Scientist: The target is a leucine-rich repeat domain-containing protein from Gammaproteobacteria: MDNRKWWNQLDDNWKNVFNKAISIKGEPTDSDLEQIVNLQKLDCPDKNEISDLEPLSDLEPLRTLTNLQELDCSGNEISDLEPLRALTNLRELDCYKNQLSDLEPLRALTNLQTLDCSKNEIGWWNMRKFKKAVPNCEVYS

The starting design is a 78-residue minibinder: DPRSLDDLSDEEKALEDTWMRMPETRARVEAEFGPPEEDERGSERRRVVRDLGEDDEEKLLRLFQVYLAEQRRRGRLQ

Structure prediction before any mutation:
């Protein structure tokens, strides 16, 4: 995917997230976009930290950011982790206080070392299947 | 007769969450495995998910099977 085409498909919330991540304002240059798509760490704002932005609910923009190692998407309205399925470099995932019920997309992410999925609606069975698949991951629920 | 959590029917899996939230169940689980380990996140508390071995999972399944048998006796499960 062309980085500019990928960028132009983003809504304003996601554009603000990425601009903040690399400390820029306004339209990113092509070099800025290369930096964004190669991010290793991303902190998504929760609704309490950015009062004029709507909570994130769709992680699709992250699907191709394959260099991500650390993701904090806490305090949002996320219910679907499918976009993270192929992010095999993830080591830390903070999805605290969202609307999750199914961790299945994460079961092949064997590099995960820490998962905070507390304050969600994940059932015991679903949690146990994840812990069995990624036994070295320290999980908070 | 499911021997692991992977063998539960969809109906039985749906009852699992109800069972785990019952105060009596929590008391039995704590007696068998000890009190839950907790950590803090700001002003809130969060539970550390325990790494259960096969023997401990089997014990937990036996407790759940007793619950399922009672639900069948009461007509709340096939």

Where do they meet?

Colleague: Binder helices cover the target's helical Trp124 and Trp125, near Arg128, Lys131 and Lys132. A binder strand pairs with the target's Val139 to Ser141, and binder arginines reach Asp94 and Asp116. Residues numbered above 78 are always the target's, and substitutions are always in the binder. All structures and outcomes here are computed predictions, with nothing measured in a lab.

Scientist: Met20 rests against Trp124. What does M20Y do?

Colleague: It is predicted to weaken binding. The candidate has no reliable docked arrangement, so a poor fit of the rigid ring is only a guess.

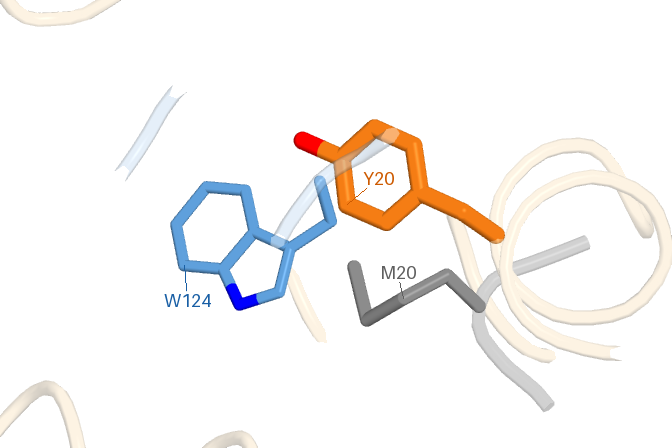
M20Y beside target Trp124, with the old side chain gray, the new one orange and target residues blue. The close-ups each come from a single predicted structure, whose polar contacts are dashed; the text follows the consensus of the predictions, so the two can differ.

Scientist: What about L5I with R41Y? Leu5 touches Trp125, while Arg41 forms salt bridges with Asp94 and Asp116 and contacts target Ser74 and Tyr96.

Colleague: Predicted affinity falls, and the binder's placement is uncertain. Losing a positive charge beside the aspartates may hurt, though neither substitution is isolated.

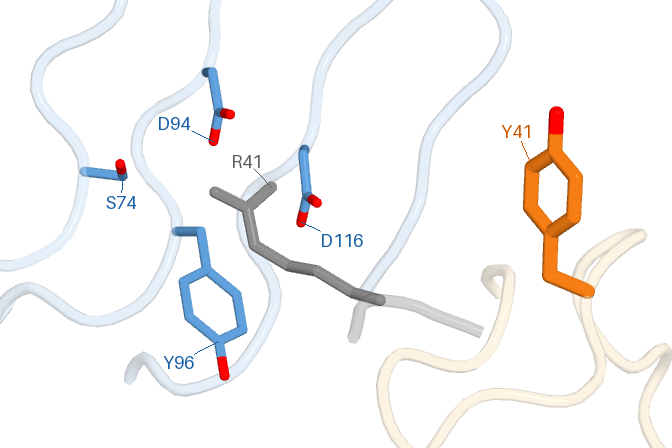
R41Y laid onto the earlier design's pose, with target Ser74, Asp94, Tyr96 and Asp116.

Scientist: And K13R with V49D? Lys13 has no stable contact; Val49 sits against Met127 and pairs its backbone with Val139.

Colleague: This candidate underperforms in silico and cannot be placed with confidence. Aspartate may be costly among those nonpolar side chains.

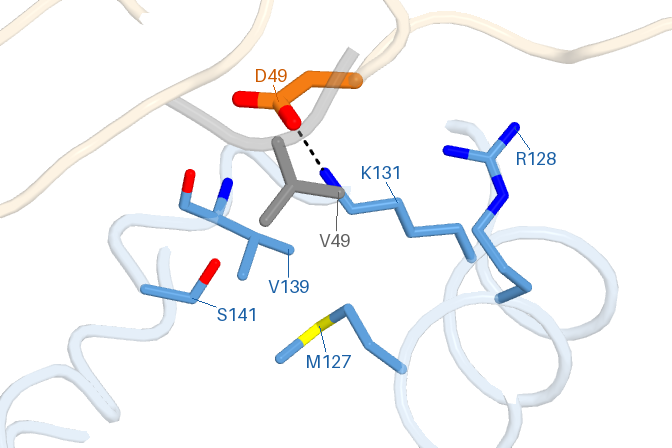
V49D near target Met127, Lys131 and Val139.

Scientist: In the pairing strand, Arg47 bonds backbone to backbone with Ser141, and Val48 touches Tyr140. How do R47Q and V48L fare?

Colleague: They give a poorer predicted binder, with no trustworthy structure to explain why. The starting design remains the best design so far.

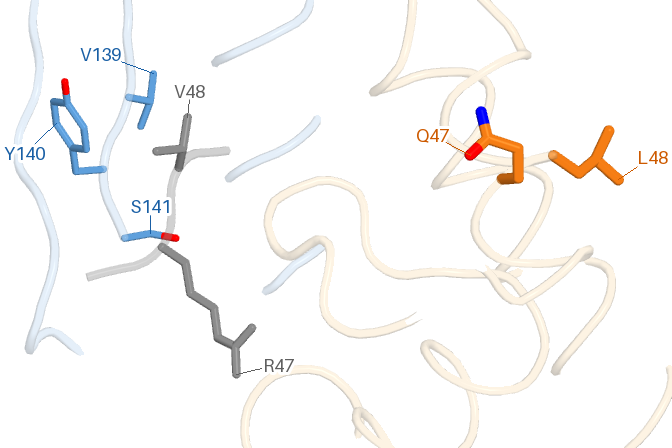
R47Q and V48L laid onto the earlier design's pose, with target Val139, Tyr140 and Ser141.

Scientist: V66P and R74A change third-helix residues that make no lasting target contact. What happens?

Colleague: Predicted affinity rises, and both are kept. Neither new residue engages the target, but binder Asp6 gains a salt bridge to Arg128 as Arg50 and Leu52 leave it. Proline disrupts helices, so an indirect rearrangement is possible, but the cause is unclear.

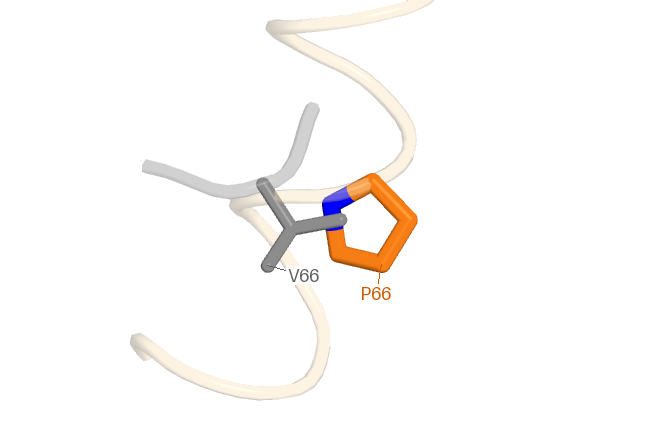
V66P, with no target residue close enough to draw.

Scientist: What of S43G and L52Y, both in loops? Ser43 has no regular partner, and Leu52 now just grazes Trp124.

Colleague: The pair is predicted to strengthen binding and carries forward. Tyr52 settles against Trp124, while Gly43 makes no stable contact. Added aromatic packing is a plausible reason, although glycine could contribute.

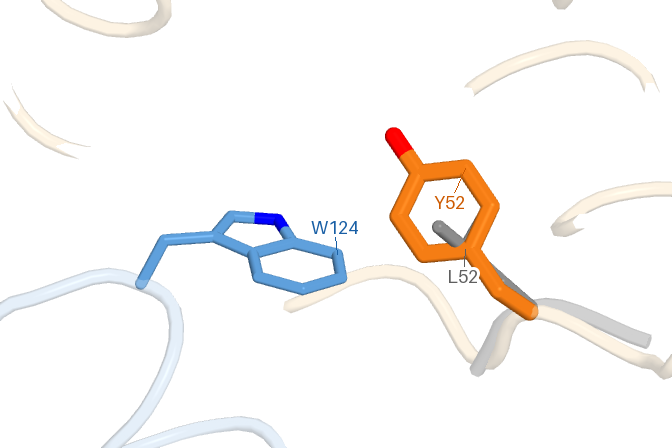
L52Y beside target Trp124.

Scientist: In the first helix, Lys13 now touches Trp125 and hydrogen-bonds to it through its backbone. What does K13V do?

Colleague: The candidate is predicted to bind more weakly. Val13 still touches Trp125, but binder Glu16 loses its hydrogen bond to that residue, and Asp51 its salt bridge to Lys131. Valine's branching may suit this helix poorly.

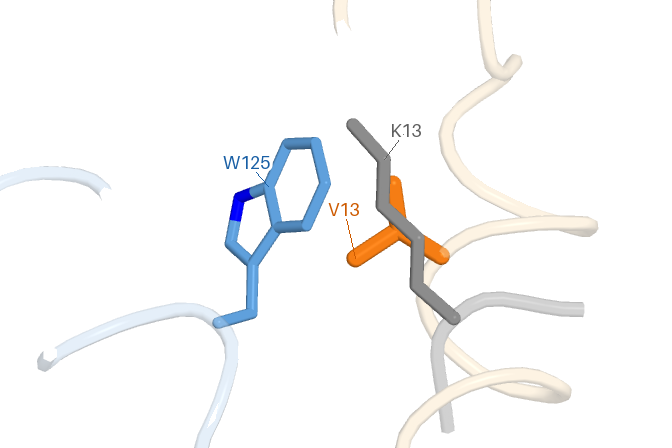
K13V beside target Trp125.

Scientist: Glu16 lies against Trp124 and Trp125, hydrogen-bonding to the latter. How about E16M?

Colleague: It outperforms in silico and joins the best design so far. Met16 contacts both rings, and neighboring Asp17 gains contact with Gly123 and a hydrogen bond to the Trp125 backbone. A flexible, nonpolar chain probably suits these rings better than a charge.

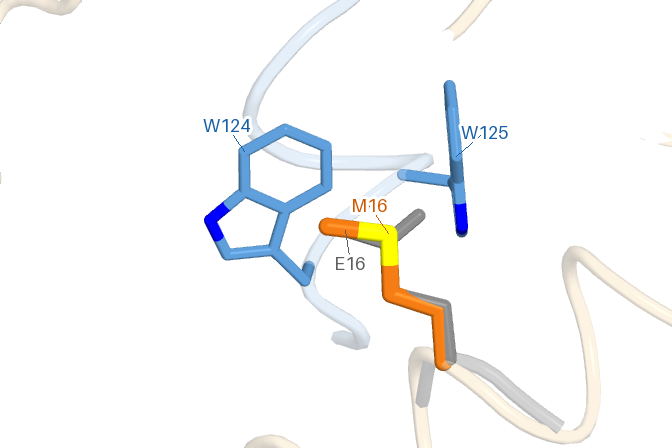
E16M with target Trp124 and Trp125.

Scientist: And D17N with E44P? Asp17 touches Gly123 and bonds to both tryptophans' backbones; Glu44 hydrogen-bonds to Tyr96 and forms a salt bridge with Lys119.

Colleague: Predicted affinity falls. Asn17 preserves its contacts, but Pro44 has none that persist, and Arg41 lets go of target Ser74, Asp94 and Tyr96. Proline distorting the strand seems the likelier cause.

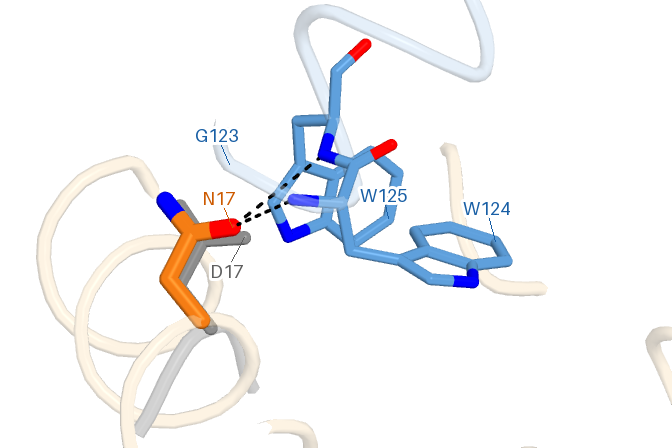
D17N with target Gly123, Trp124 and Trp125.

Scientist: Asp6 pairs with Arg128, and Met20 touches Trp124. What follows from D6R and M20E?

Colleague: They are predicted to weaken binding. Arg6 puts a positive charge near Arg128, Glu20 puts a carboxylate against Trp124, and Asp17 loses its bond to Trp125. Either substitution could be responsible.

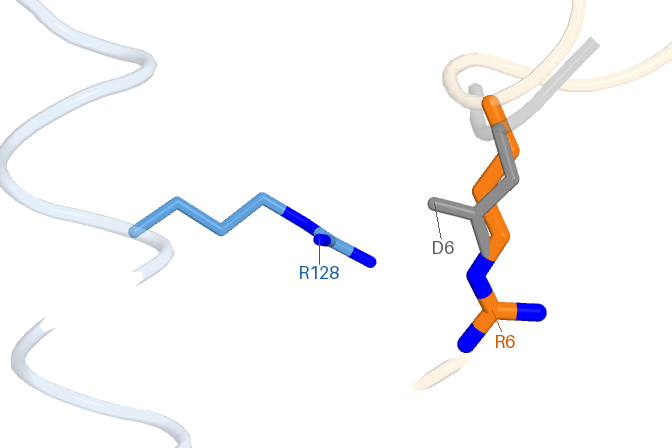
D6R beside target Arg128.

Scientist: Consider D6N, R41M and V49W. Asp6 pairs with Arg128, Arg41 with the target aspartates, and Val49 nestles among Met127, Lys131, Val139 and Ser141.

Colleague: Predicted affinity is about level, so none is kept. Asn6 hydrogen-bonds to Arg128, Met41 touches Thr114, Asp116 and Tyr140, and Trp49 reaches Trp124 while retaining the backbone pairing. New packing may offset the lost salt bridges.

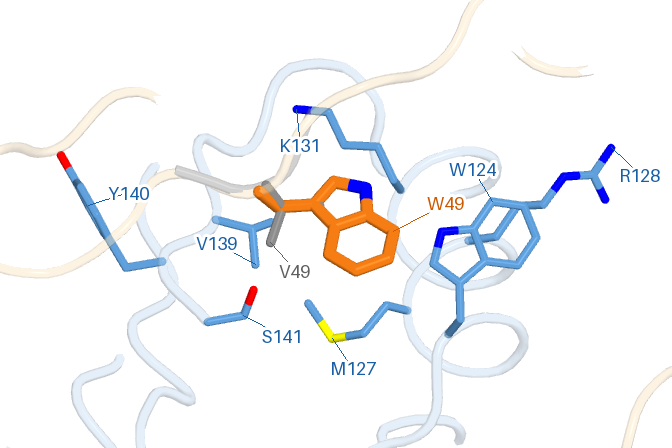
V49W with target Trp124, Met127 and Val139.

Scientist: What about D17S, V49G and G75A? Asp17 holds the tryptophan backbones, Val49 lies against Met127 and Val139, and Gly75 has no stable partner.

Colleague: This is a poorer predicted binder. Ser17 only brushes Trp125, Gly49 keeps just its backbone bond, and Ala75 stays unengaged. The smaller residues at 17 and 49 probably give up useful contact.

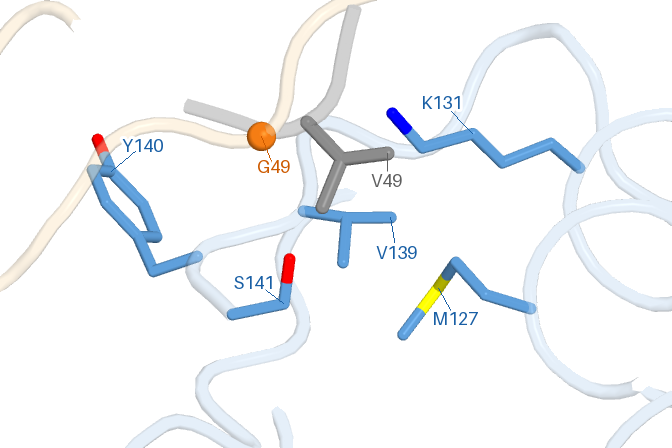
V49G with target Met127, Lys131 and Val139.

Scientist: Glu57, in the third helix, forms a salt bridge with Arg128. What does E57W do?

Colleague: Predicted affinity falls sharply. Trp57 finds no lasting contact, and binder Leu5 leaves Trp124. That suggests the charge pairing anchors this helix.

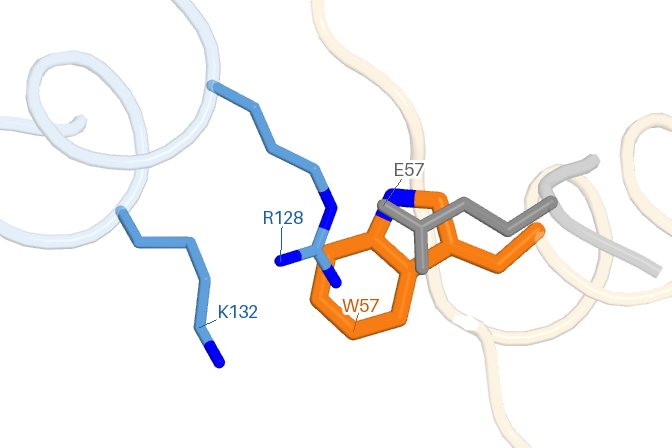
E57W with target Arg128 and Lys132.

Scientist: And R46M with Y52W? Arg46 pairs with Asp116 and touches Tyr140; Tyr52 rests on Trp124.

Colleague: The candidate performs about the same in silico and is not adopted. Met46 retains Tyr140 and Trp52 retains Trp124. Salt bridges from positions 46 and 41 to Asp116 and Asp94 disappear, perhaps balanced by binder Asp39 gaining a hydrogen bond to Tyr140.

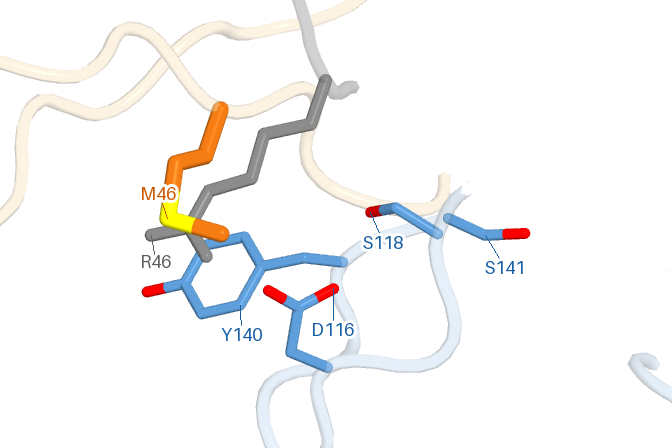
R46M with target Asp116 and Tyr140.

Scientist: How do K13T, V48K and G53S fare? Lys13 contacts Trp125, Val48 touches Tyr140, and Gly53 has no regular partner.

Colleague: The candidate is predicted to bind more tightly and becomes the best design so far. Thr13 touches Trp125, Ser53 stays unengaged, and Lys48 keeps Tyr140 while adding a salt bridge to Glu138. Binder Glu57 also regains Lys132. The charge pairs may explain the gain, even outweighing any cost of threonine's valine-like branching, but no substitution is isolated.

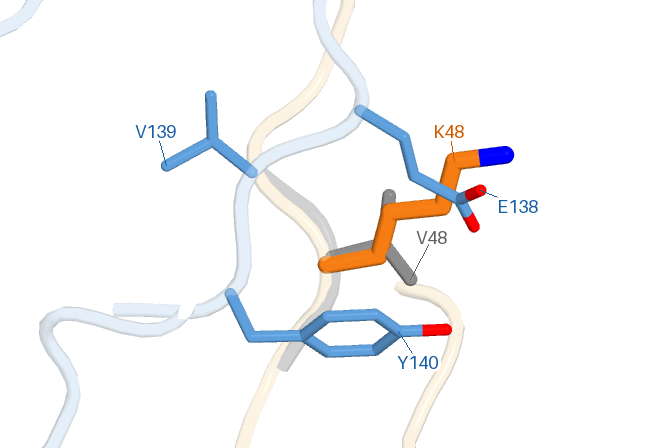
V48K with target Glu138, Val139 and Tyr140.

Scientist: Tyr52 and Leu60 both lean on Trp124. What happens with Y52R and L60F?

Colleague: The result is a far poorer predicted binder. Phe60 still meets Trp124, but Arg52 disengages, and Glu57 loses Lys132. Lost aromatic packing, crowding by phenylalanine, or both could be to blame.

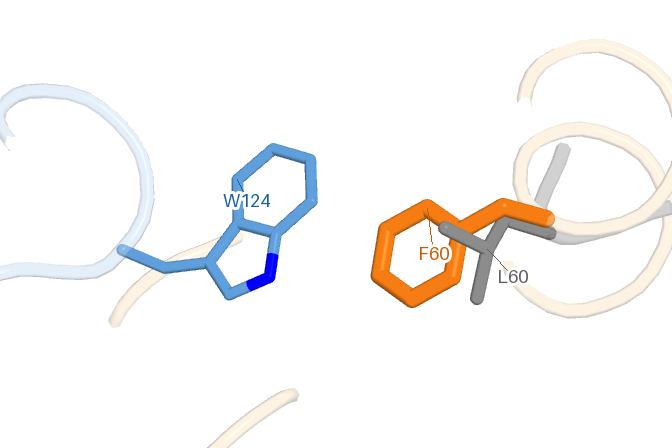
L60F beside target Trp124.

Scientist: Arg47 pairs its backbone with Ser141. What about R47S?

Colleague: Predicted affinity is essentially unchanged, and Arg47 stays. Serine makes the same bond, suggesting that the backbone matters more here than the side chain.

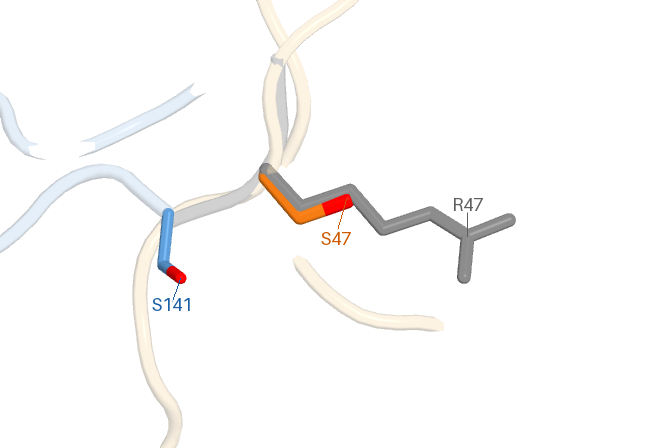
R47S beside target Ser141.

Scientist: And M16W with E57W? Met16 touches both target tryptophans, and Glu57 pairs with Arg128 and Lys132.

Colleague: The candidate underperforms greatly in silico. Trp16 contacts both rings and Trp57 meets Trp124 and Arg128, but the salt bridges vanish, Leu5 and Leu60 leave Trp124, and Asp17 loses its bond to Trp125. Given its effect alone, E57W probably accounts for much of this.

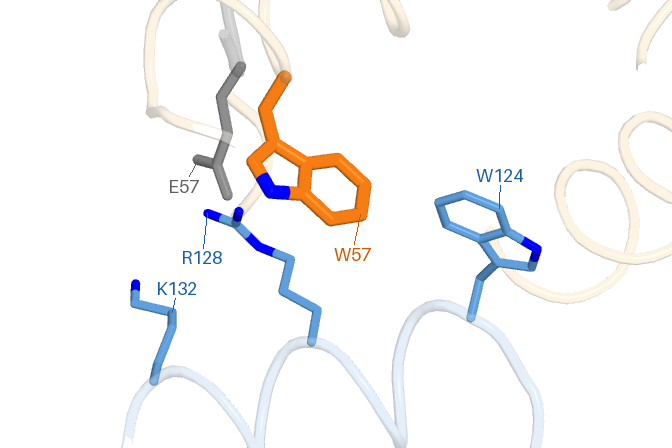
E57W with target Trp124, Arg128 and Lys132.

Scientist: Which design is best overall?

Colleague: The one carrying K13T, E16M, S43G, V48K, L52Y, G53S, V66P and R74A, a far better predicted binder than the start, with a confidently modelled interface: DPRSLDDLSDEETALMDTWMRMPETRARVEAEFGPPEEDERGGERRRKVRDYSEDDEEKLLRLFQPYLAEQRRAGRLQ

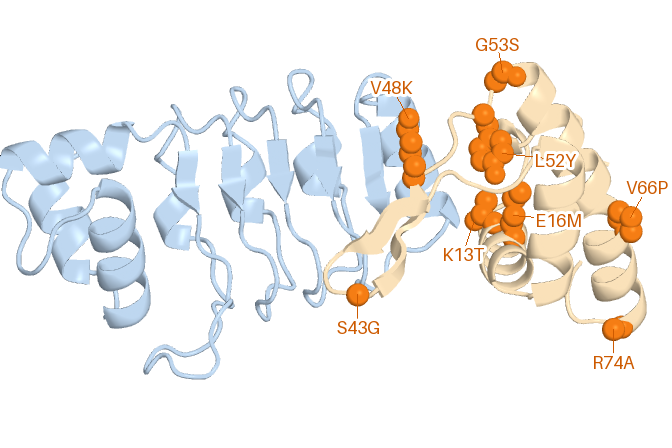
The final complex, with the target pale blue, the binder pale orange and side chains that differ from the start as orange spheres.

Scientist: So what does this target want from a binder?

Colleague: The predictions favor nonpolar cover for Trp124 and Trp125, supplied by binder Leu5, Met16, Met20, Leu60 and an aromatic at 52, with Asp17 bonding to the tryptophan backbones. Around that patch they favor complementary charges, above all Glu57 facing Arg128 and Lys132, and probably Asp6 facing Arg128 and Lys48 facing Glu138. Arg41 and Arg46 suit the target aspartates, though methionine at either is tolerated alongside other substitutions.

Along the target's strand, they favor backbone pairing through binder positions 47 and 49, with a hydrophobic side chain at 49 and some freedom at 47. The clearest thing to avoid is trading Glu57 for a bulky aromatic; tyrosine at 20 and valine at 13 also lower predicted affinity. Less certainly, because they come in combinations, the predictions disfavor charges at 20, 49 or 52, glycine at 49, arginine at 6 and proline at 44.